# Fitting a nanobody to a sugar ABC transporter substrate-binding protein

How does a binder cover exposed hydrophobic side chains without stranding the charges beside them away from water? This site on a sugar ABC transporter substrate-binding protein from Gammaproteobacteria poses that problem, because its strands mix greasy, acidic and basic residues.

The target: MQVKSLLAIGALVIAGPTFAKEYPVGGPVHVNGMEIASSYLLDIETDPMPMSMDMGKDVIHLETDVHATADNKWGFPADAWIPYLSVDYVVQKVGDSNFLEFGQMLPMSAADGSHYAHSVKMGGPGTYKVTLKYTAPDEKGYERHVDKATALPQWFKPFTETFTFKYPQ

The starting nanobody: QVQLQESGGGLVQPGGSLRLSCAASGFTLSFADLSWVRQAPGEGREWVSSILRFDDKPYYADSVKGRFTIARDNVKNTLYLLMDSLKSDDTAVYYCARGVGRSSGFVSWGQGTQVTVSS

The two are predicted to dock like this:
């Protein structure tokens, strides 16, 4: 007489991390009162979502994280995300001069904070160079006090950061 | 309202030259990334050349490098494509575009100008 012992072991479903994996592109660098870094992610969807319809093979979510350092001159709290930046990108492929992707990054929010990003269709496996140009918030109409009591110094001049990275990693 | 109007196309013999123009209204060319794109009969659109706002540096497809020159005249708000040493494979409708990276989802296009290279 075999007694089947059915042990009802409740399956513990451990929810894994909810963060998408970030692949490093460059940084951090400290410049103009900001900490700047760049990474790419895969399989990112945004709203508005015309870019999700372009999510074929070799499409990355290229991002830059830009946060104020404690010594910034612009009145931001330390580690604050810097709004109203203009961020232009150019992506080139080492050894393939026919590859050129470019555009302007969009501000956006994710579960881990705000950043600037754009989707980029890569040219397959290889070594890539990205140039990011950062232009101060006043280009987009972010105002600055200029009275003697509360004034801030003039914004930084536009500058670039260039990083080399492998795709895929 | 953003508008782009191409002109300067025509019929030319192999080895000839043309200058295409793209008059822009509703925006200032120096604040935009600009491209020329072409479409041959029965084919998809092919990137030809770009000039970018942040470094004013020209970029060319390998098929046209050394033969074509992109230029921007900010006083006239006009983009040019100077085409030399034309070949039959250059026959296409040429479009001036604002943007054109696959990432630039808000691309404005002109109506195009026909270039025909035929003996």
């Amino acid at each position: 007489m075999q007694v089947k012992s059915l042990l009802a072991i409740g399956a513990l479903v451990i929810a894994g991390p909810t963060f998408a994996k970030e692949y490093p592109v460059g940084g951090p660098v400290h410049v103009n009162g900001m900490e700047i870094a760049s990474s790419y992610l895969l399989d990112i969807e945004t709203d508005p979502m015309p870019m999700s319809m372009d999510m074929g093979k070799d499409v990355i979510h290229l991002e830059t994280d830009v946060h104020a350092t404690a010594d910034n001159k612009w009145g931001f709290p330390a580690d604050a995300w810097i709004p109203y930046l203009s961020v232009d990108y150019v992506v080139q492929k080492v050894g393939d001069s026919n590859f050129l992707e470019f555009g302007q990054m969009l501000p956006m929010s994710a579960a881990d904070g705000s950043h600037y990003a754009h989707s980029v269709k890569m040219g397959g496996p290889g070594t890539y160079k990205v140039t990011l140009k950062y232009t101060a918030p006043d280009e987009k109409g972010y105002e600055r006090h200029v009275d003697k009591a509360t004034a801030l110094p003039q914004w930084f001049k536009p500058f670039t950061e260039t990083f080399t990275f492998k795709y895929p990693q | 309202q953003v508008q782009l109007q191409e002109s300067g196309g025509g019929l030319v013999q192999p080895g000839g030259s043309l200058r295409l123009s793209c008059a822009a209204s509703g925006f200032t060319l120096s604040f935009a990334d600009l491209s020329w794109v072409r479409q041959a009969p029965g084919e998809g659109r092919e990137w030809v050349s770009s000039i970018l706002r942040f470094d004013d540096k020209p970029y060319y497809a390998d098929s046209v490098k050394g033969r074509f020159t992109i230029a921007r005249d900010n006083v006239k708000n006009t983009l040019y494509l100077l085409m030399d040493s034309l070949k039959s494979d250059d026959t296409a409708v040429y479009y001036c575009a604002r943007g054109v990276g696959r990432s630039s989802g808000f691309v404005s296009w002109g109506q195009g100008t026909q270039v025909t290279v035929s003996s």

All structures and outcomes here are computed, so a prediction rather than an assay decides how each variant fares. Numbering is sequential along each chain, not by an antibody scheme. Each variant is built on the best design so far, called the working design, and compared with it.

## The base of CDR2

S50->D replaces a binder serine that rests against target F102. The resulting complex is predicted to be far looser than the starting one, so serine stays. No reliable pose emerges to explain this, though burying a carboxylate against an aromatic ring is plausibly costly.

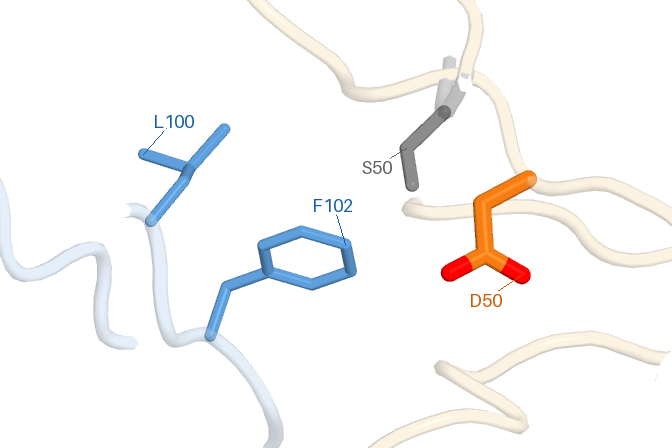
S50->D, with the old side chain in gray, the new in orange, and target L100 and F102 in blue. The close-ups each come from a single predicted structure, whose polar contacts are dashed; the discussion ignores those that don't recur across predictions.

## CDR3 and the target's acidic residues

G101->S/S104->Q changes a glycine that grazes target E101 and F102 and a serine with no lasting partner. Predicted binding improves, and both mutations enter the working design. Binder S101 only brushes target F102, and binder Q104 only brushes target E101. Such faint contacts explain little, and neither mutation can claim the credit alone.

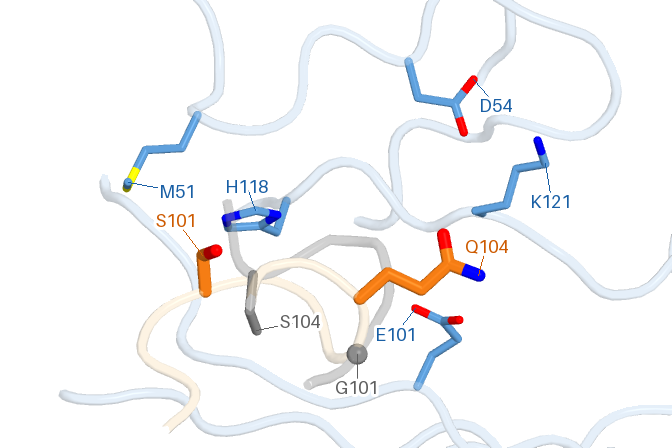
G101->S/S104->Q near target D54, E101, H118 and K121, with the old binder overlaid on the new pose.

R53->H/S101->I alters a CDR2 arginine that forms salt bridges with target D88 and E139, along with the serine beside target F102. This variant is dropped, as it is expected to bind worse. The histidine merely skims target D88, the isoleucine finds no steady partner, and binder Y59 loses target V90. The missing salt bridges are a likely cause, although the isoleucine may contribute.

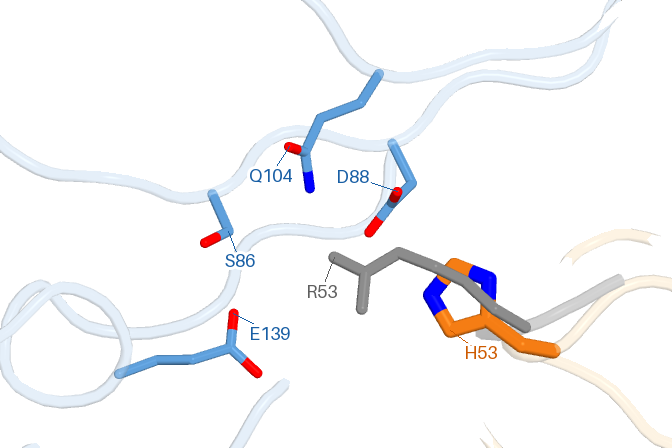
R53->H with target S86, D88, Q104 and E139.

S103->R replaces a serine that hydrogen-bonds to target E101. With arginine in place, the binder is modelled to hold the target more loosely, so serine remains. The arginine lies against target K121, while binder R102 gains a hydrogen bond to the backbone of target L100. Giving up a hydrogen bond to approach a like charge is probably a poor trade.

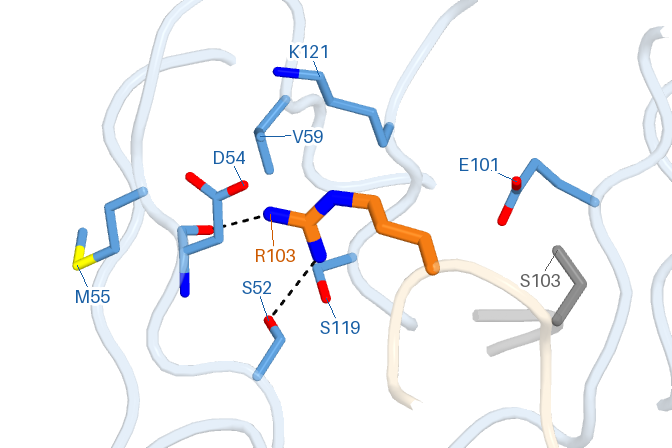
S103->R near target S52, E101 and K121, with the old binder overlaid on the new pose.

## Along the target's strands

V100->S changes a CDR3 valine with no steady target contact. In silico, it should raise affinity, and it is carried forward. The new serine only grazes target F102 and G103, but its neighbour, binder S101, now nestles against target F102 and hydrogen-bonds to its backbone through both main chain and side chain. The benefit seems indirect: a smaller residue may let the loop settle against the strand.

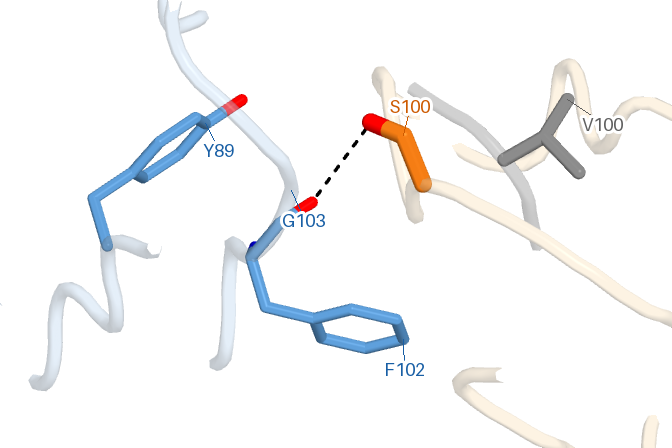
V100->S with target Y89, F102 and G103.

F54->T/G99->N replaces a phenylalanine that covers target D88, V90, T131 and K133, and a glycine lightly touching target F102. Predicted binding trails the working design by a wide margin, and the pair is discarded. The asparagine meets target F102, while the threonine contacts target D88, Y89, V90 and T131 but no longer K133. Hydrogen bonds from binder D33 to target Q104 and from binder S101 to target E101 also vanish. Threonine may be too short, asparagine may crowd CDR3, or both.

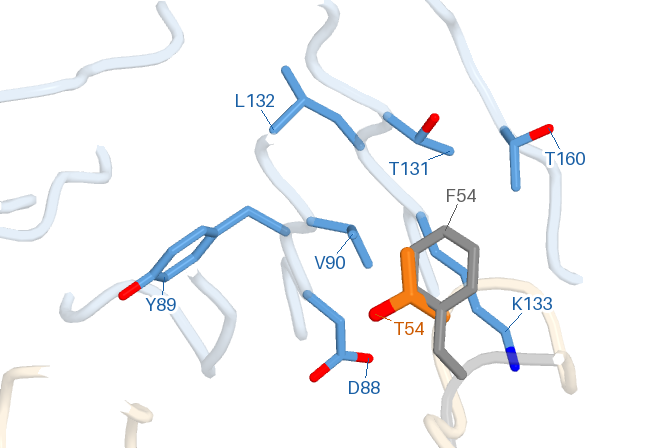
F54->T with target D88, V90, T131 and K133.

## The tip of CDR3

S101->W/R102->Y changes the serine now hydrogen-bonded to target E101 and the F102 backbone, plus an arginine that skims target E101. The modelled complex is likely looser, so the working design stands. The tryptophan makes a backbone hydrogen bond with target H118, and the tyrosine makes only glancing contacts. Losing the serine's grip on the strand is a plausible cause.

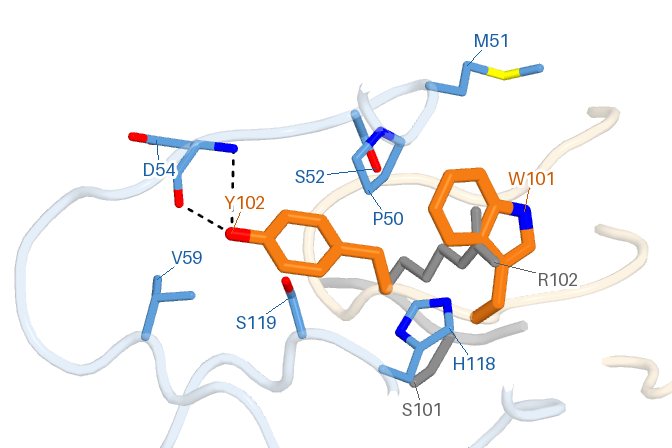
S101->W/R102->Y with target M51, S52, H118 and S119.

R102->N alters that same lightly engaged arginine on its own. Computed binding remains comparable, and arginine is retained. The asparagine touches target S52 and makes a backbone hydrogen bond with target E101. Added contacts need not bring a gain, perhaps because water serves these groups equally well.

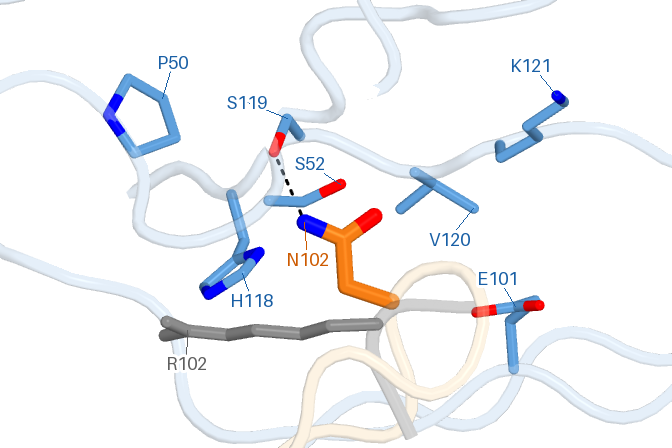
R102->N with target S52, E101, H118 and K121.

S100->T/S101->F replaces the serine grazing target F102 and G103 and the serine bonded to the strand. This variant is set aside, with weaker predicted binding. The threonine leans on target F102, but the phenylalanine has no stable contact, and binder S103 parts from target K121. A bulky ring probably cannot fit where the serine's hydroxyl does, though the mutations are not tested separately.

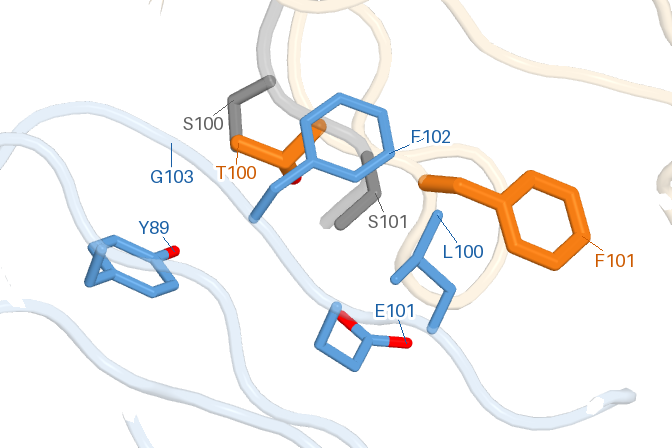
S100->T/S101->F with target L100, E101, F102 and G103.

## CDR2 around target V90

Y59->L changes a tyrosine lying across target V90 and L100. With leucine there, the binder is predicted to bind far more loosely, and tyrosine stays. The pose is too uncertain to reveal new contacts. Leucine is also hydrophobic, which suggests that the ring's reach and flat shape matter.

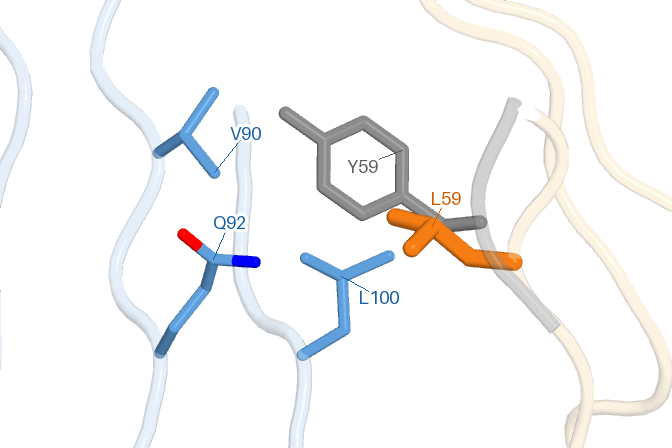
Y59->L with target V90, Q92 and L100.

F54->M returns to the phenylalanine over target D88, V90, T131 and K133. By computation, it should increase affinity, and it joins the working design. Methionine keeps those contacts, including the backbone hydrogen bond with target K133, and adds target Y89. Threonine also reaches Y89 but gives up K133, so the advantage may lie in a side chain both long and flexible enough to span the patch.

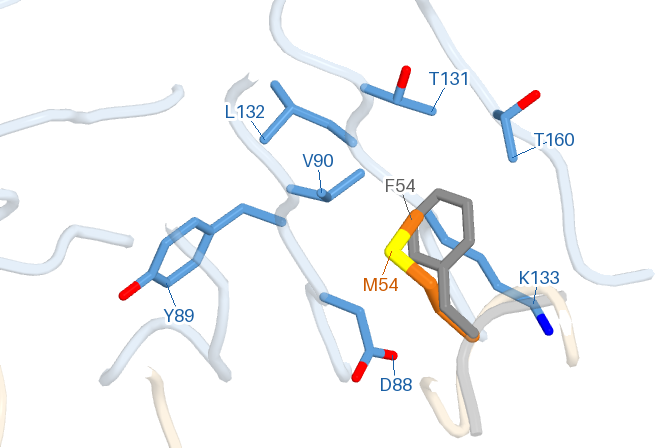
F54->M with target D88, Y89, V90, T131 and K133.

Y59->N puts a small amide in place of the ring on target V90 and L100. Expected binding falls behind that of the working design, which keeps its tyrosine. Asparagine holds target L100 but loses V90, and binder D33 loses its hydrogen bond to target Q104. As with leucine, the side chain appears too short to bridge the hydrophobic pair.

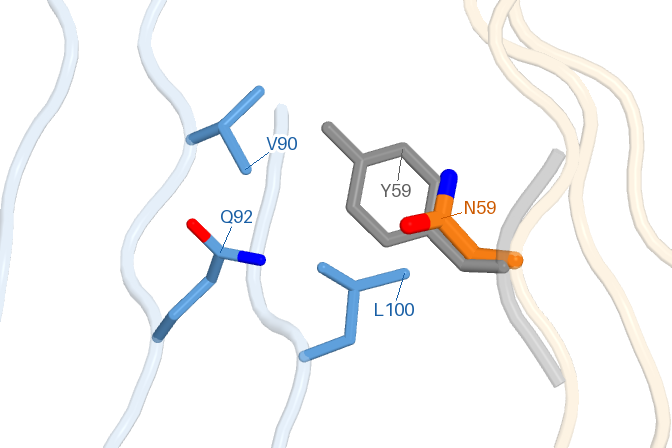
Y59->N with target V90, Q92 and L100.

## Polar contacts and the surroundings of target F102

Q104->G/F106->K alters two CDR3 residues. Binder Q104 by now hydrogen-bonds to target H118 and the S119 backbone, while binder F106 sits against target F102. The complex is predicted to be much looser, and neither mutation is kept. The pose shifts, with the glycine bonding backbone to backbone with target S52 and the lysine forming a salt bridge with target D54. Binder D33, M54 and S101 all lose contacts. The new bonds apparently cannot repay that disruption, whichever mutation causes it.

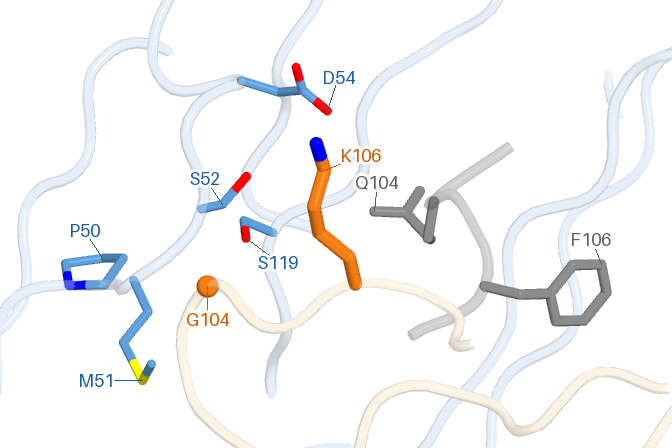
Q104->G/F106->K near target S52, D54 and S119, with the old binder overlaid on the new pose.

R53->Y changes only the arginine paired with target D88 and E139. Modelled binding deteriorates, so arginine stays. Tyrosine scarcely reaches either acid. Together with the histidine variant, this points to a need for positive charge here.

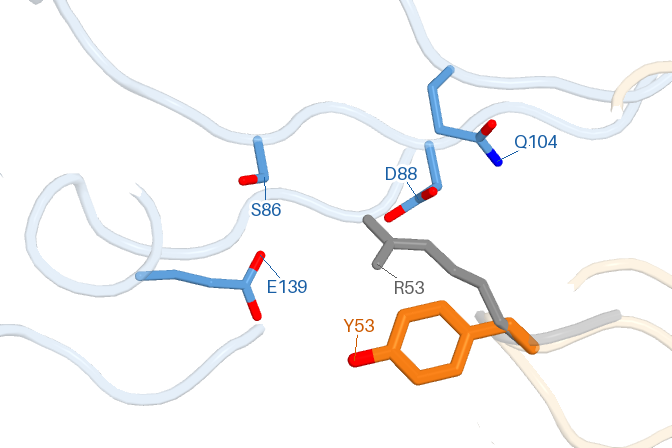
R53->Y with target S86, D88, Q104 and E139.

S103->R recurs in a changed setting, where the serine hydrogen-bonds to target E101, makes a backbone hydrogen bond with target S52 and rests on target K121. The variant is rejected, since it is predicted to bind worse. Arginine retains only a faint touch on target S52, suggesting that this spot suits a small polar residue.

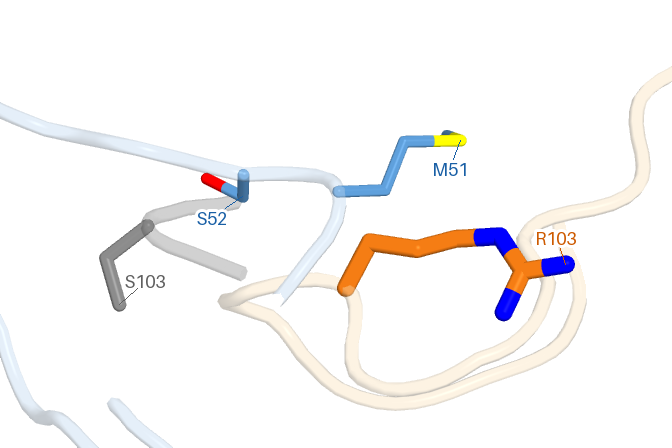
S103->R near target M51 and S52, with the old binder overlaid on the new pose.

S50->T/S101->D changes the CDR2 serine against target F102 and the CDR3 serine bonded to target E101 and F102. Carrying both, the binder is expected to bind more loosely, and the pair is left out. The threonine contacts target L100 and F102, but the aspartate loses the serine's bonds and only skims target Q104 and H118. Repulsion from target E101 could be responsible, though the threonine's share is unknown.

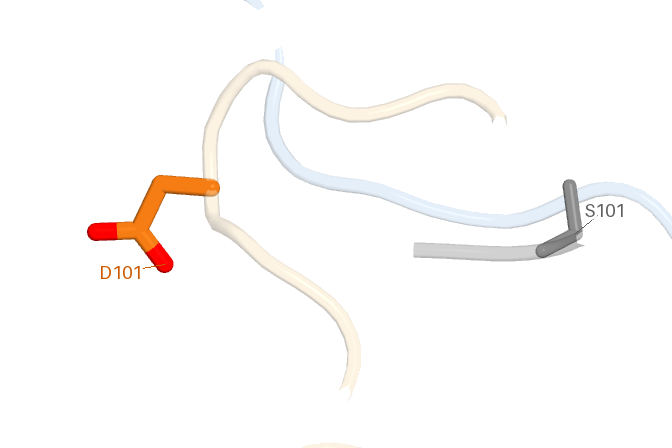
S101->D, with the old binder overlaid on the new pose and no target residue near enough to draw.

## The whole interface

The best design carries F54->M/V100->S/G101->S/S104->Q. It is predicted to bind far better than the starting nanobody, with a confidently modelled interface.

Its sequence: QVQLQESGGGLVQPGGSLRLSCAASGFTLSFADLSWVRQAPGEGREWVSSILRMDDKPYYADSVKGRFTIARDNVKNTLYLLMDSLKSDDTAVYYCARGSSRSQGFVSWGQGTQVTVSS

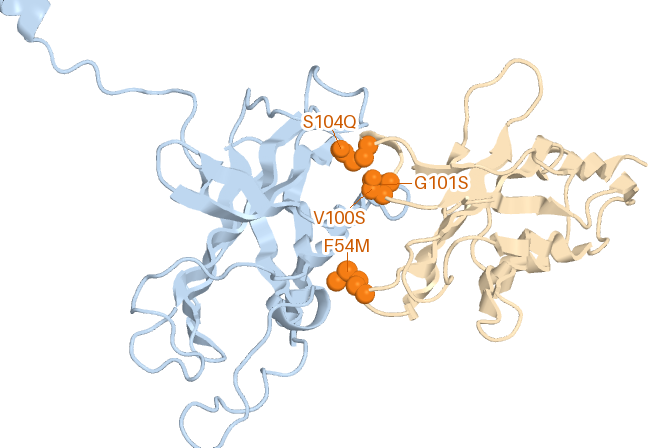
The final complex, with the target in pale blue, the binder in pale orange and the mutated side chains as orange spheres.

The predictions favor a binder that covers target V90, L100 and F102 and meets the surrounding polar groups with matching partners. Binder D33, W47, S50, L52, Y59 and F106 provide that cover, while framework D62 and K65 hydrogen-bond to the target loop at S97. In CDR2, the preferred side chains are arginine at 53 for target D88 and E139, a long flexible hydrophobe at 54, and tyrosine at 59.

In CDR3, the predictions favor serines at 100, 101 and 103, which appear to let the loop lie close to target E101 and F102, with glutamine at 104 reaching target H118. Binder position 102 tolerates asparagine. They argue against aspartate at binder position 50, losing the charge at 53, shortening 59 and placing arginine at 103. Less certainly, because the evidence comes from paired mutations, they also discourage bulk or negative charge at 101, threonine at 54 with asparagine at 99, and giving up binder Q104 and F106 together.